# Antibody substitutions at the surface of a cyclophilin-like domain

Target, a cyclophilin-like domain-containing protein from Pseudomonadota: MKQKCTLPLLALIFISTFSLSEAKTVKIKITLESTTGQQSHTATLEDNPTAQALLAQLPLTLKAENYGGIEKIAYLPQKLPDSPSHNGNFAPKAGDVTYYAPWGNLALFHGSTKPANGLVYLGRFASEFRPSATANQIRIERIE

Starting antibody Fv: VH: QITLKESGPTLVKPTQTLTLTCTFSGFELDEYRLAISWIRQPPGKALEWLASIFEEDDKEYNPSLKSRLTVTKDTSKNQVVLTMTNMDPVDTATYYCARTDGNTLDYWGQGTLVTVSS VL: DIQMTQSPSSLSTSVGDRVTITCRASQDIGGMLAWYQQKPGKAPKLLIYDASTLHSGVASRFSGSGSGTDFTFTISSLQPEDVATYFCQQSRTAPVTFGQGTKLEIK

Modelled complex:
Amino acid sequence: MKQKCTLPLLALIFISTFSLSEAKTVKIKITLESTTGQQSHTATLEDNPTAQALLAQLPLTLKAENYGGIEKIAYLPQKLPDSPSHNGNFAPKAGDVTYYAPWGNLALFHGSTKPANGLVYLGRFASEFRPSATANQIRIERIE
Amino acid sequence: QITLKESGPTLVKPTQTLTLTCTFSGFELDEYRLAISWIRQPPGKALEWLASIFEEDDKEYNPSLKSRLTVTKDTSKNQVVLTMTNMDPVDTATYYCARTDGNTLDYWGQGTLVTVSS
Amino acid sequence: DIQMTQSPSSLSTSVGDRVTITCRASQDIGGMLAWYQQKPGKAPKLLIYDASTLHSGVASRFSGSGSGTDFTFTISSLQPEDVATYFCQQSRTAPVTFGQGTKLEIK
Repeated sequence: MKQKCTLPLLALIFISTFSLSEAKTVKIKITLESTTGQQSHTATLEDNPTAQALLAQLPLTLKAENYGGIEKIAYLPQKLPDSPSHNGNFAPKAGDVTYYAPWGNLALFHGSTKPANGLVYLGRFASEFRPSATANQIRIERIE
Repeated sequence: QITLKESGPTLVKPTQTLTLTCTFSGFELDEYRLAISWIRQPPGKALEWLASIFEEDDKEYNPSLKSRLTVTKDTSKNQVVLTMTNMDPVDTATYYCARTDGNTLDYWGQGTLVTVSS
Repeated sequence: DIQMTQSPSSLSTSVGDRVTITCRASQDIGGMLAWYQQKPGKAPKLLIYDASTLHSGVASRFSGSGSGTDFTFTISSLQPEDVATYFCQQSRTAPVTFGQGTKLEIK
């Protein structure tokens, strides 16, 4: 005994239909300023609701602060919406650009830690991120 | 059920090194942005933050005292140890350990008075 | 460092009165301010964080407000058990810093 397919599927699959759009990568430039100069880094952002809301606030100039020995942080003027698919499911590492939802701050990692609920992945720096401990201001601007 | 308790000497001579132990229970030091901090309060004066240690063994020190301070932890014993070198009578204070959630001190030990006197 | 200045340094008032204590930061700290109560011989107790959020288990007669550099702590109706020293703390950046405290007494 055998069962047979009733309909040829090939035409339906190909014709649709697909491929309507691709997610765009967006690049931002983060410039850290200190008493001795400035450092600039380019980051590529994920296509998630949190990253899109950050982009909508740019350009920004924010106070930058050290936290925990592994983060440079900056508080945003308005909190960002969540991205459940990118929240709490990664281990931060040096070069990660993230958002900590409970405090409403960007967290730019230059060290590693365990996954944390409320920590949203936004993207990564293209180059090594070693911020000066004295950098106390960041400017953030979209470049694509 | 969260508790912290400081232990160590209550009298120290000038130039000696102070070692204090914080023993905590009711939580583990295993969450992002959770730390144990050391704070002191000279009699009748303001509180002063000394140091914090995080779950990944990252540390922060008060810049004015950094050369004299060391903080370490033993997570298997739920203990944090503060060492402060070259004690002086101006360091006479009540020393507290506290749980830090972010930069807010939500649970404190009872404190221990350390007198620095010759 | 961010300096925290409280006013007044001491206050004596009656049970049932409204108490107001102010705290000023030397630079903008947003809403990142905590208030603590310290009774004589005891460890500090967190009352309020993020300028206005009551910590769990804290009586509703305590409140806080403000943002930027100017903050206010209020006891709506003073009770006998509220005799203590109250102090603010900026929670924005290390080194975290405290106000010098306000000693509250009952007449």

The target site combined strand residues, including Glu65, Tyr67, Glu71, Tyr75 and Tyr100, with loops carrying Gly68 to Ile70, Trp103, and Ser112 to Ala116. The antibody's CDR-H1 lay over Glu71, CDR-H2 reached the Gly68 and Thr113 loops, and the light chain met Glu65 and Tyr75.

All structures and binding changes described here were computational predictions, not experimental observations. Each step was built on and compared with the reference, the best design up to that point. Numbering is sequential along each chain and follows no antibody scheme.

## CDR-H1 and the surroundings of target Glu71

In step 1, heavy-chain R33L was predicted to be deleterious. Arg33 had formed a salt bridge with target Glu71, hydrogen-bonded to Asn105, and rested against Tyr67, Tyr100 and Trp103. Leucine offered hydrocarbon to the rings but no charge for the glutamate, a plausible cost, although the variant could not be placed reliably.

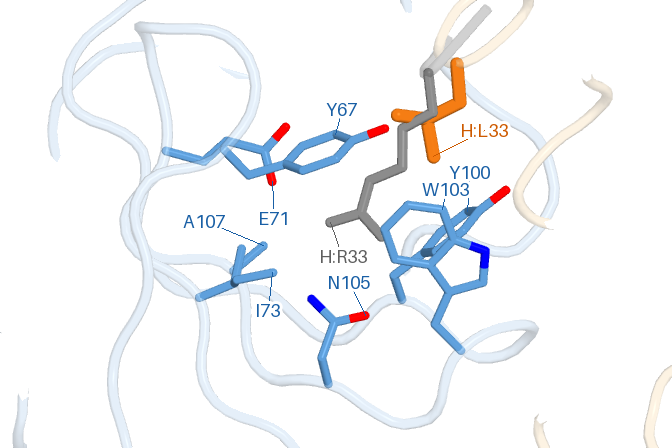
Heavy-chain R33L, with the old side chain gray, the new one orange, and target residues including Tyr67, Glu71 and Trp103 blue. Here and below, any dashes link polar atoms that lie close in one sampled model; a bond that most other predictions lack is treated as absent in the text.

Step 2, heavy-chain R33Q, was also expected to hurt. Its binding geometry was uncertain. Glutamine can donate hydrogen bonds but is neutral and shorter than arginine, which suggested that polarity alone could not replace a long cation beside target Glu71.

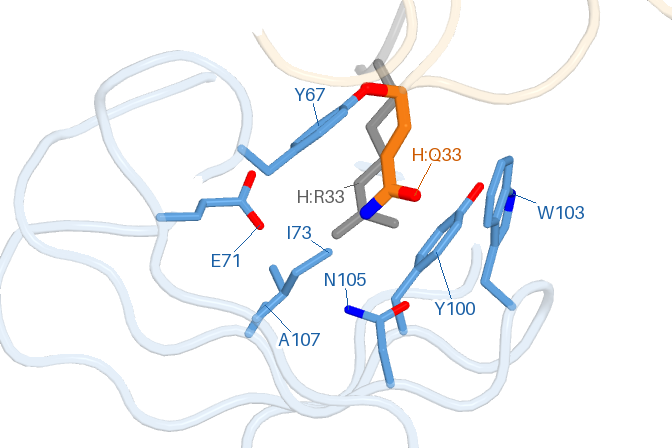
Heavy-chain R33Q with target Tyr67, Glu71, Tyr100 and Trp103.

Heavy-chain Y32L, in step 3, was predicted to destabilize the complex. Tyr32 had hydrogen-bonded to target Glu71 while nestling among Tyr100, Phe109, Thr113, Ala116 and Leu119. No dependable structure emerged, but leucine lacked both the hydroxyl and the broad ring that appeared to suit this partly polar pocket.

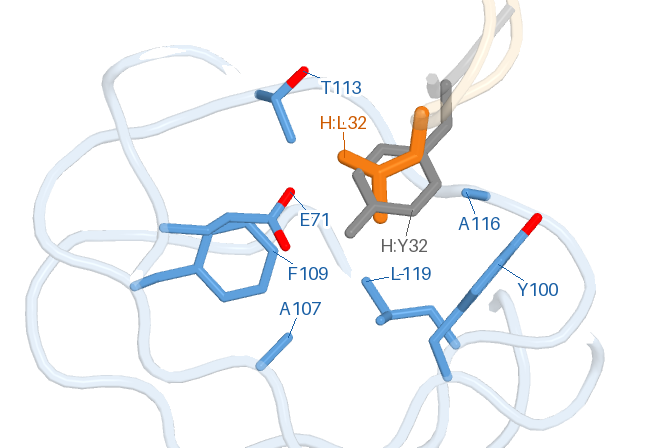
Heavy-chain Y32L with target Glu71, Tyr100, Phe109 and Leu119.

## CDR-H2 and the other binding loops

Step 4 combined heavy-chain Y32R, E55D and E56Y and was predicted to be deleterious. Besides replacing the pocket tyrosine, it shortened Glu55, which had hydrogen-bonded to target Thr113 and paired with Lys114. It also put a ring in place of Glu56, another neighbor of target Thr113. The new contacts were unresolved, and no single substitution could be blamed.

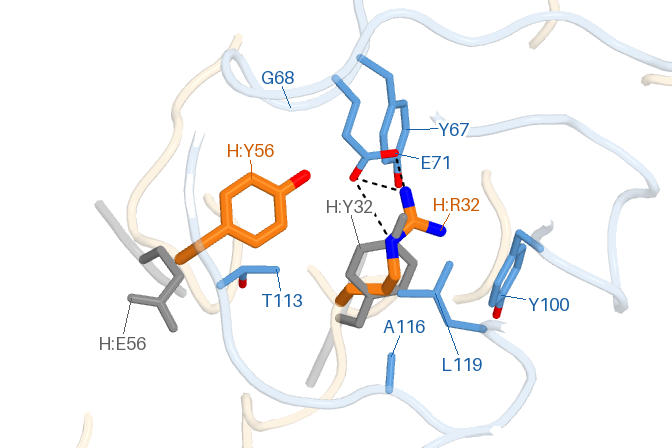
Heavy-chain Y32R and E56Y with target Tyr67, Glu71, Tyr100 and Thr113.

In step 5, heavy-chain E55L and E56D with light-chain R92N were expected to hurt. Light-chain Arg92, in CDR-L3, had formed a salt bridge with target Glu65 and leaned on Tyr75. Removing the charged partners of both Glu65 and Lys114 may have contributed, but the model was too uncertain to confirm this.

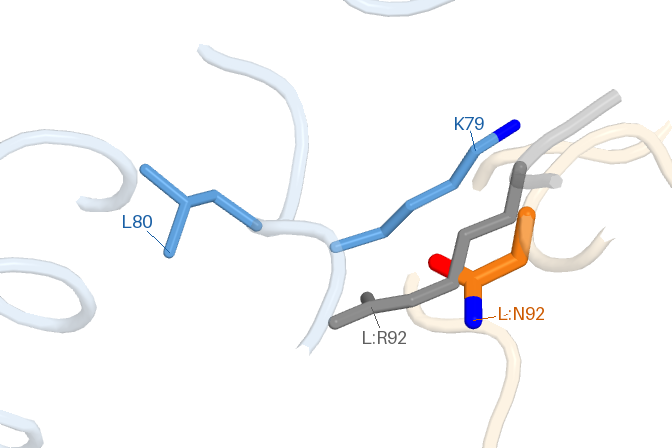
Light-chain R92N with target Lys79 and Leu80, the old binder superimposed on the new pose.

Step 6, heavy-chain Y32T, R33A and N103R, was predicted to be probably deleterious. Small side chains replaced both CDR-H1 partners of target Glu71, while arginine replaced a CDR-H3 asparagine that had only grazed target Tyr67 and Trp103. Where that arginine would settle was unclear. The starting design remained the reference.

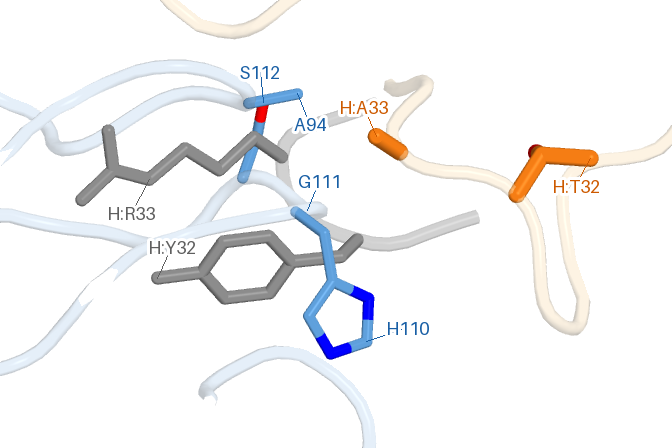
Heavy-chain R33A and Y32T with target Ala94, His110, Gly111 and Ser112, the old binder superimposed on the new pose.

## The light-chain edge and the target's glycine loop

Step 7 combined heavy-chain D58S with light-chain G30R and G31F and was predicted to be strongly beneficial. In CDR-H2, Asp58 had touched target Ile70, whereas Ser58 lay against Gly69 and hydrogen-bonded to its backbone. In CDR-L1, neither glycine had made a lasting contact. Light-chain Arg30 now reached target Tyr75 and bonded to the Trp103 backbone, while light-chain Phe31 found no steady partner.

Elsewhere, heavy-chain Glu56 picked up target Ile70, and heavy-chain Arg33 lost its bond to target Asn105. The new backbone hydrogen bonds offered a plausible explanation, though no substitution was tested alone. All three were carried forward in the new reference.

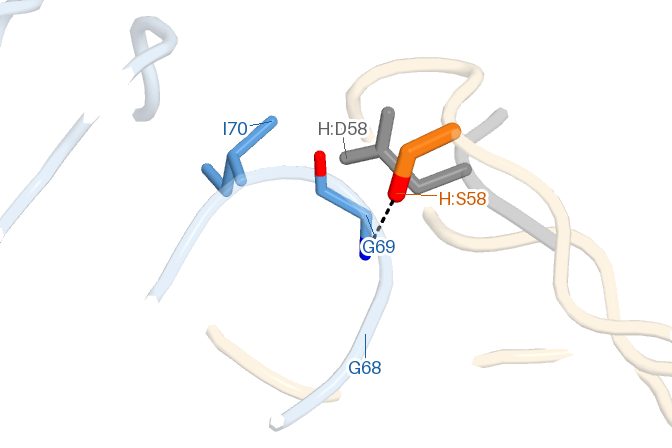
Heavy-chain D58S with target Gly68, Gly69 and Ile70.

In step 8, heavy-chain R33V and E60H with light-chain R30W were predicted to destabilize the complex severely. They removed the side chains behind the Arg33 salt bridge to target Glu71, the Glu60 bond to the target Gly68 backbone, and the Arg30 bond to the target Trp103 backbone. Any of these losses could have mattered, and the replacements had no trustworthy placement.

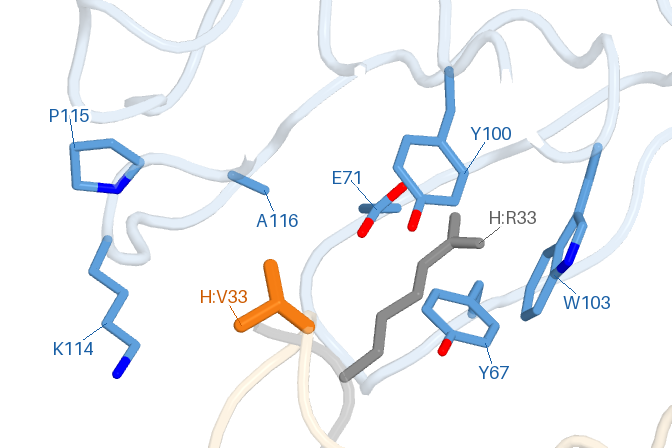
Heavy-chain R33V with target Tyr67, Glu71, Tyr100 and Trp103.

Light-chain R92G, in step 9, was expected to hurt. Arg92 had paired with target Glu65 and covered Tyr75, whereas glycine only brushed Glu65. Light-chain Arg30 also lost its bond to the target Trp103 backbone. These losses apparently outweighed both the removal of a like charge near target Lys63 and new CDR-H3 contacts with target Tyr67 and Trp103.

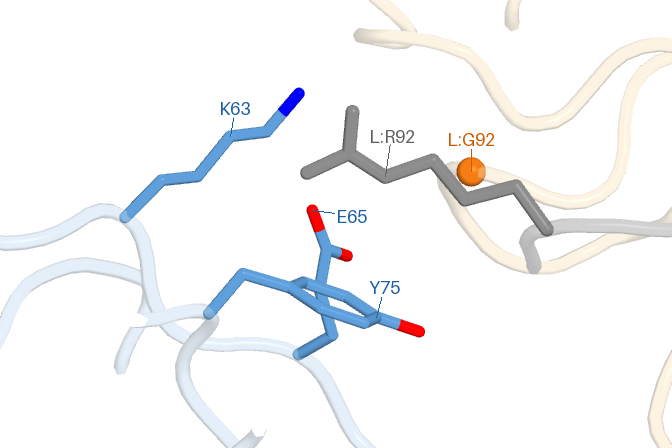
Light-chain R92G with target Lys63, Glu65 and Tyr75.

## The base of CDR-H3

Step 10, heavy-chain L105P, was predicted to stabilize the complex and became the reference. Neither leucine nor proline made steady contact with the target, though nearby heavy-chain Asn103 now settled against target Tyr67. Proline restricts the backbone and may have favored a useful loop shape, but direct contacts did not explain the result.

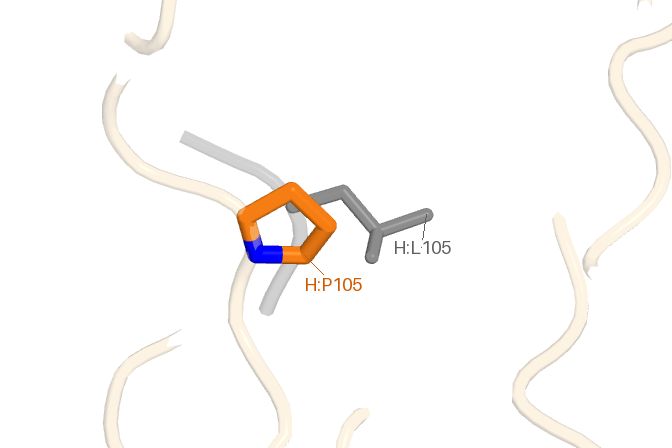
Heavy-chain L105P, with no target residue close enough to be drawn.

## Around the target's Lys114 loop

In step 11, heavy-chain E55R was predicted to be strongly deleterious. In this reference, Glu55 hydrogen-bonded to target Thr113. Arginine kept that bond, lay against Lys114, and bonded to the Lys114 and Pro115 backbones. Other contacts shifted both ways, with losses between heavy-chain Tyr32 and target Thr113, heavy-chain Glu56 and target Ile70, and light-chain Arg30 and target Trp103. This rearrangement, or a positive charge beside the lysine, may have cost more than the added bonds supplied.

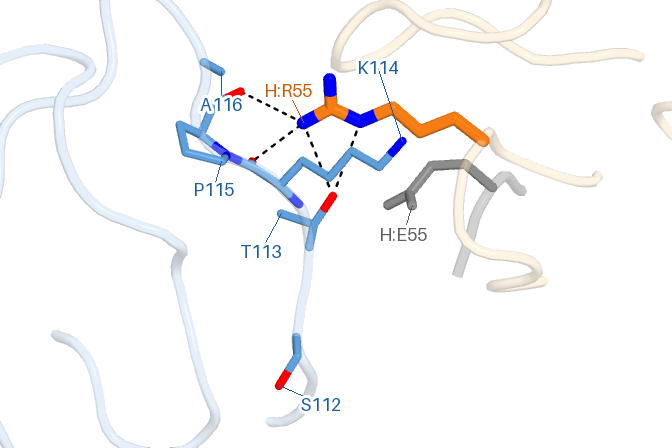
Heavy-chain E55R with the target loop from Ser112 to Ala116.

Heavy-chain D30T, in step 12, was expected to hurt. At this CDR-H1 position, aspartate and threonine both merely skimmed target Lys114, so the contacts gave no explanation. Loss of a longer-range attraction to the lysine was one possibility.

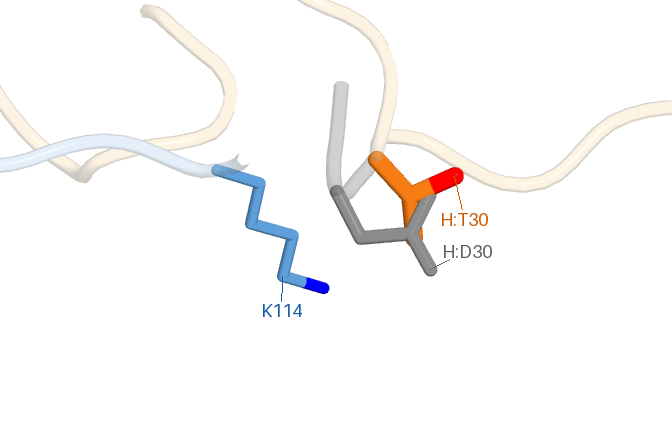
Heavy-chain D30T with target Lys114.

Step 13 introduced heavy-chain Y32V, E55I and S58V and was predicted to destabilize the complex greatly. The original side chains had hydrogen-bonded to target Glu71, Thr113 and the Gly69 backbone, respectively. Their branched, nonpolar replacements could not do so, a likely reason for the result, although the binding mode was uncertain and the individual effects were inseparable.

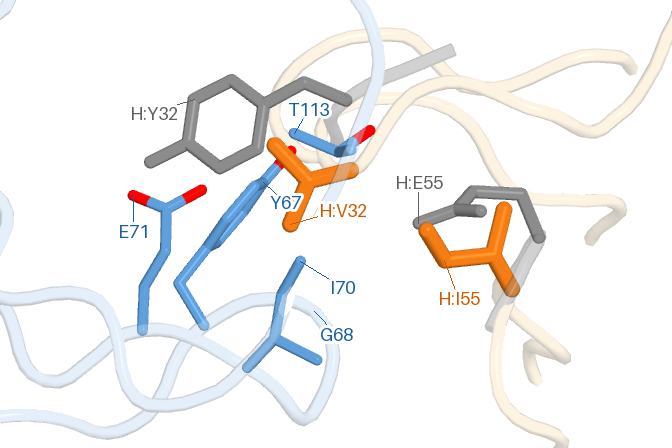
Heavy-chain Y32V and E55I with target Tyr67, Ile70, Glu71 and Thr113, the old binder superimposed on the new pose.

For heavy-chain D30L, in step 14, the prediction was deleterious. Leucine, like aspartate, made only glancing contact with target Lys114. With a polar and a nonpolar neutral replacement both disfavored, the negative charge or aspartate's influence on loop shape may have mattered.

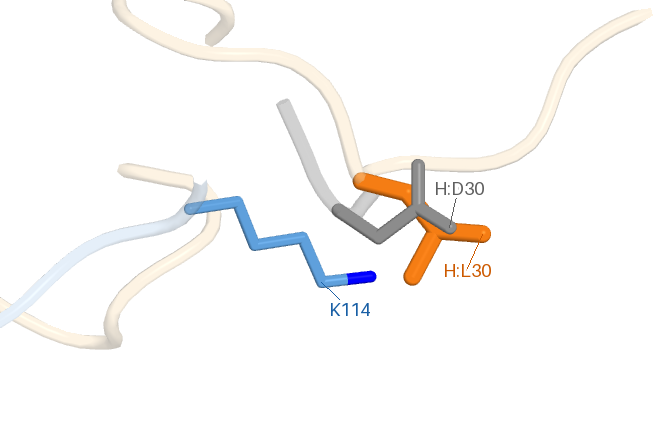
Heavy-chain D30L with target Lys114.

## CDR-H3 and the target's aromatic residues

Step 15, heavy-chain G102N, was expected to help and was kept. Gly102 had scarcely reached target Tyr67 and Trp103. Asparagine hydrogen-bonded to Tyr100 and rested on Trp103, suggesting that a small amide suited the space beside these rings. Heavy-chain Glu55 also regained its salt bridge with target Lys114, while heavy-chain Phe54 lost contact with target Tyr67.

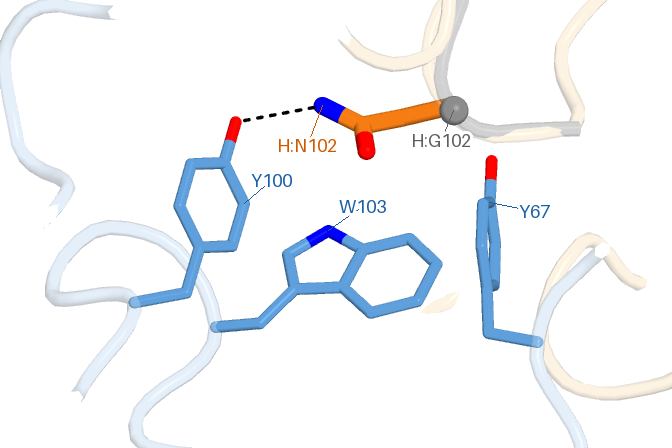
Heavy-chain G102N with target Tyr67, Tyr100 and Trp103.

## The interface as a whole

The best design carried heavy-chain D58S, G102N and L105P with light-chain G30R and G31F, and was predicted to form a far more stable complex than the start.

Final Fv: VH: QITLKESGPTLVKPTQTLTLTCTFSGFELDEYRLAISWIRQPPGKALEWLASIFEEDSKEYNPSLKSRLTVTKDTSKNQVVLTMTNMDPVDTATYYCARTDNNTPDYWGQGTLVTVSS VL: DIQMTQSPSSLSTSVGDRVTITCRASQDIRFMLAWYQQKPGKAPKLLIYDASTLHSGVASRFSGSGSGTDFTFTISSLQPEDVATYFCQQSRTAPVTFGQGTKLEIK

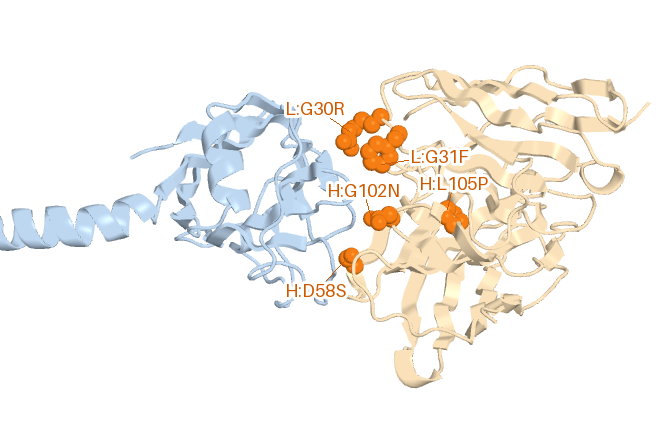
The final complex, with the target pale blue, the binder pale orange, and side chains differing from the start as orange spheres.

The predictions favored a core of heavy-chain Tyr32 and Arg33, offering a hydroxyl-bearing ring and a long cation to target Glu71 and its aromatic neighbors. Around it, they favored acidic side chains at heavy-chain positions 30 and 55 near target Lys114, and arginine at light-chain position 92 opposite target Glu65. CDR-H3 did best with a small amide at position 102 and proline at 105. Heavy-chain Ser58 and light-chain Arg30 supplied hydrogen bonds to the target backbone, but were supported only as a group with light-chain Phe31.

The predictions argued against aliphatic replacements in the core, neutralizing the salt-bridging arginines, and placing a positive charge beside target Lys114, even where it added hydrogen bonds.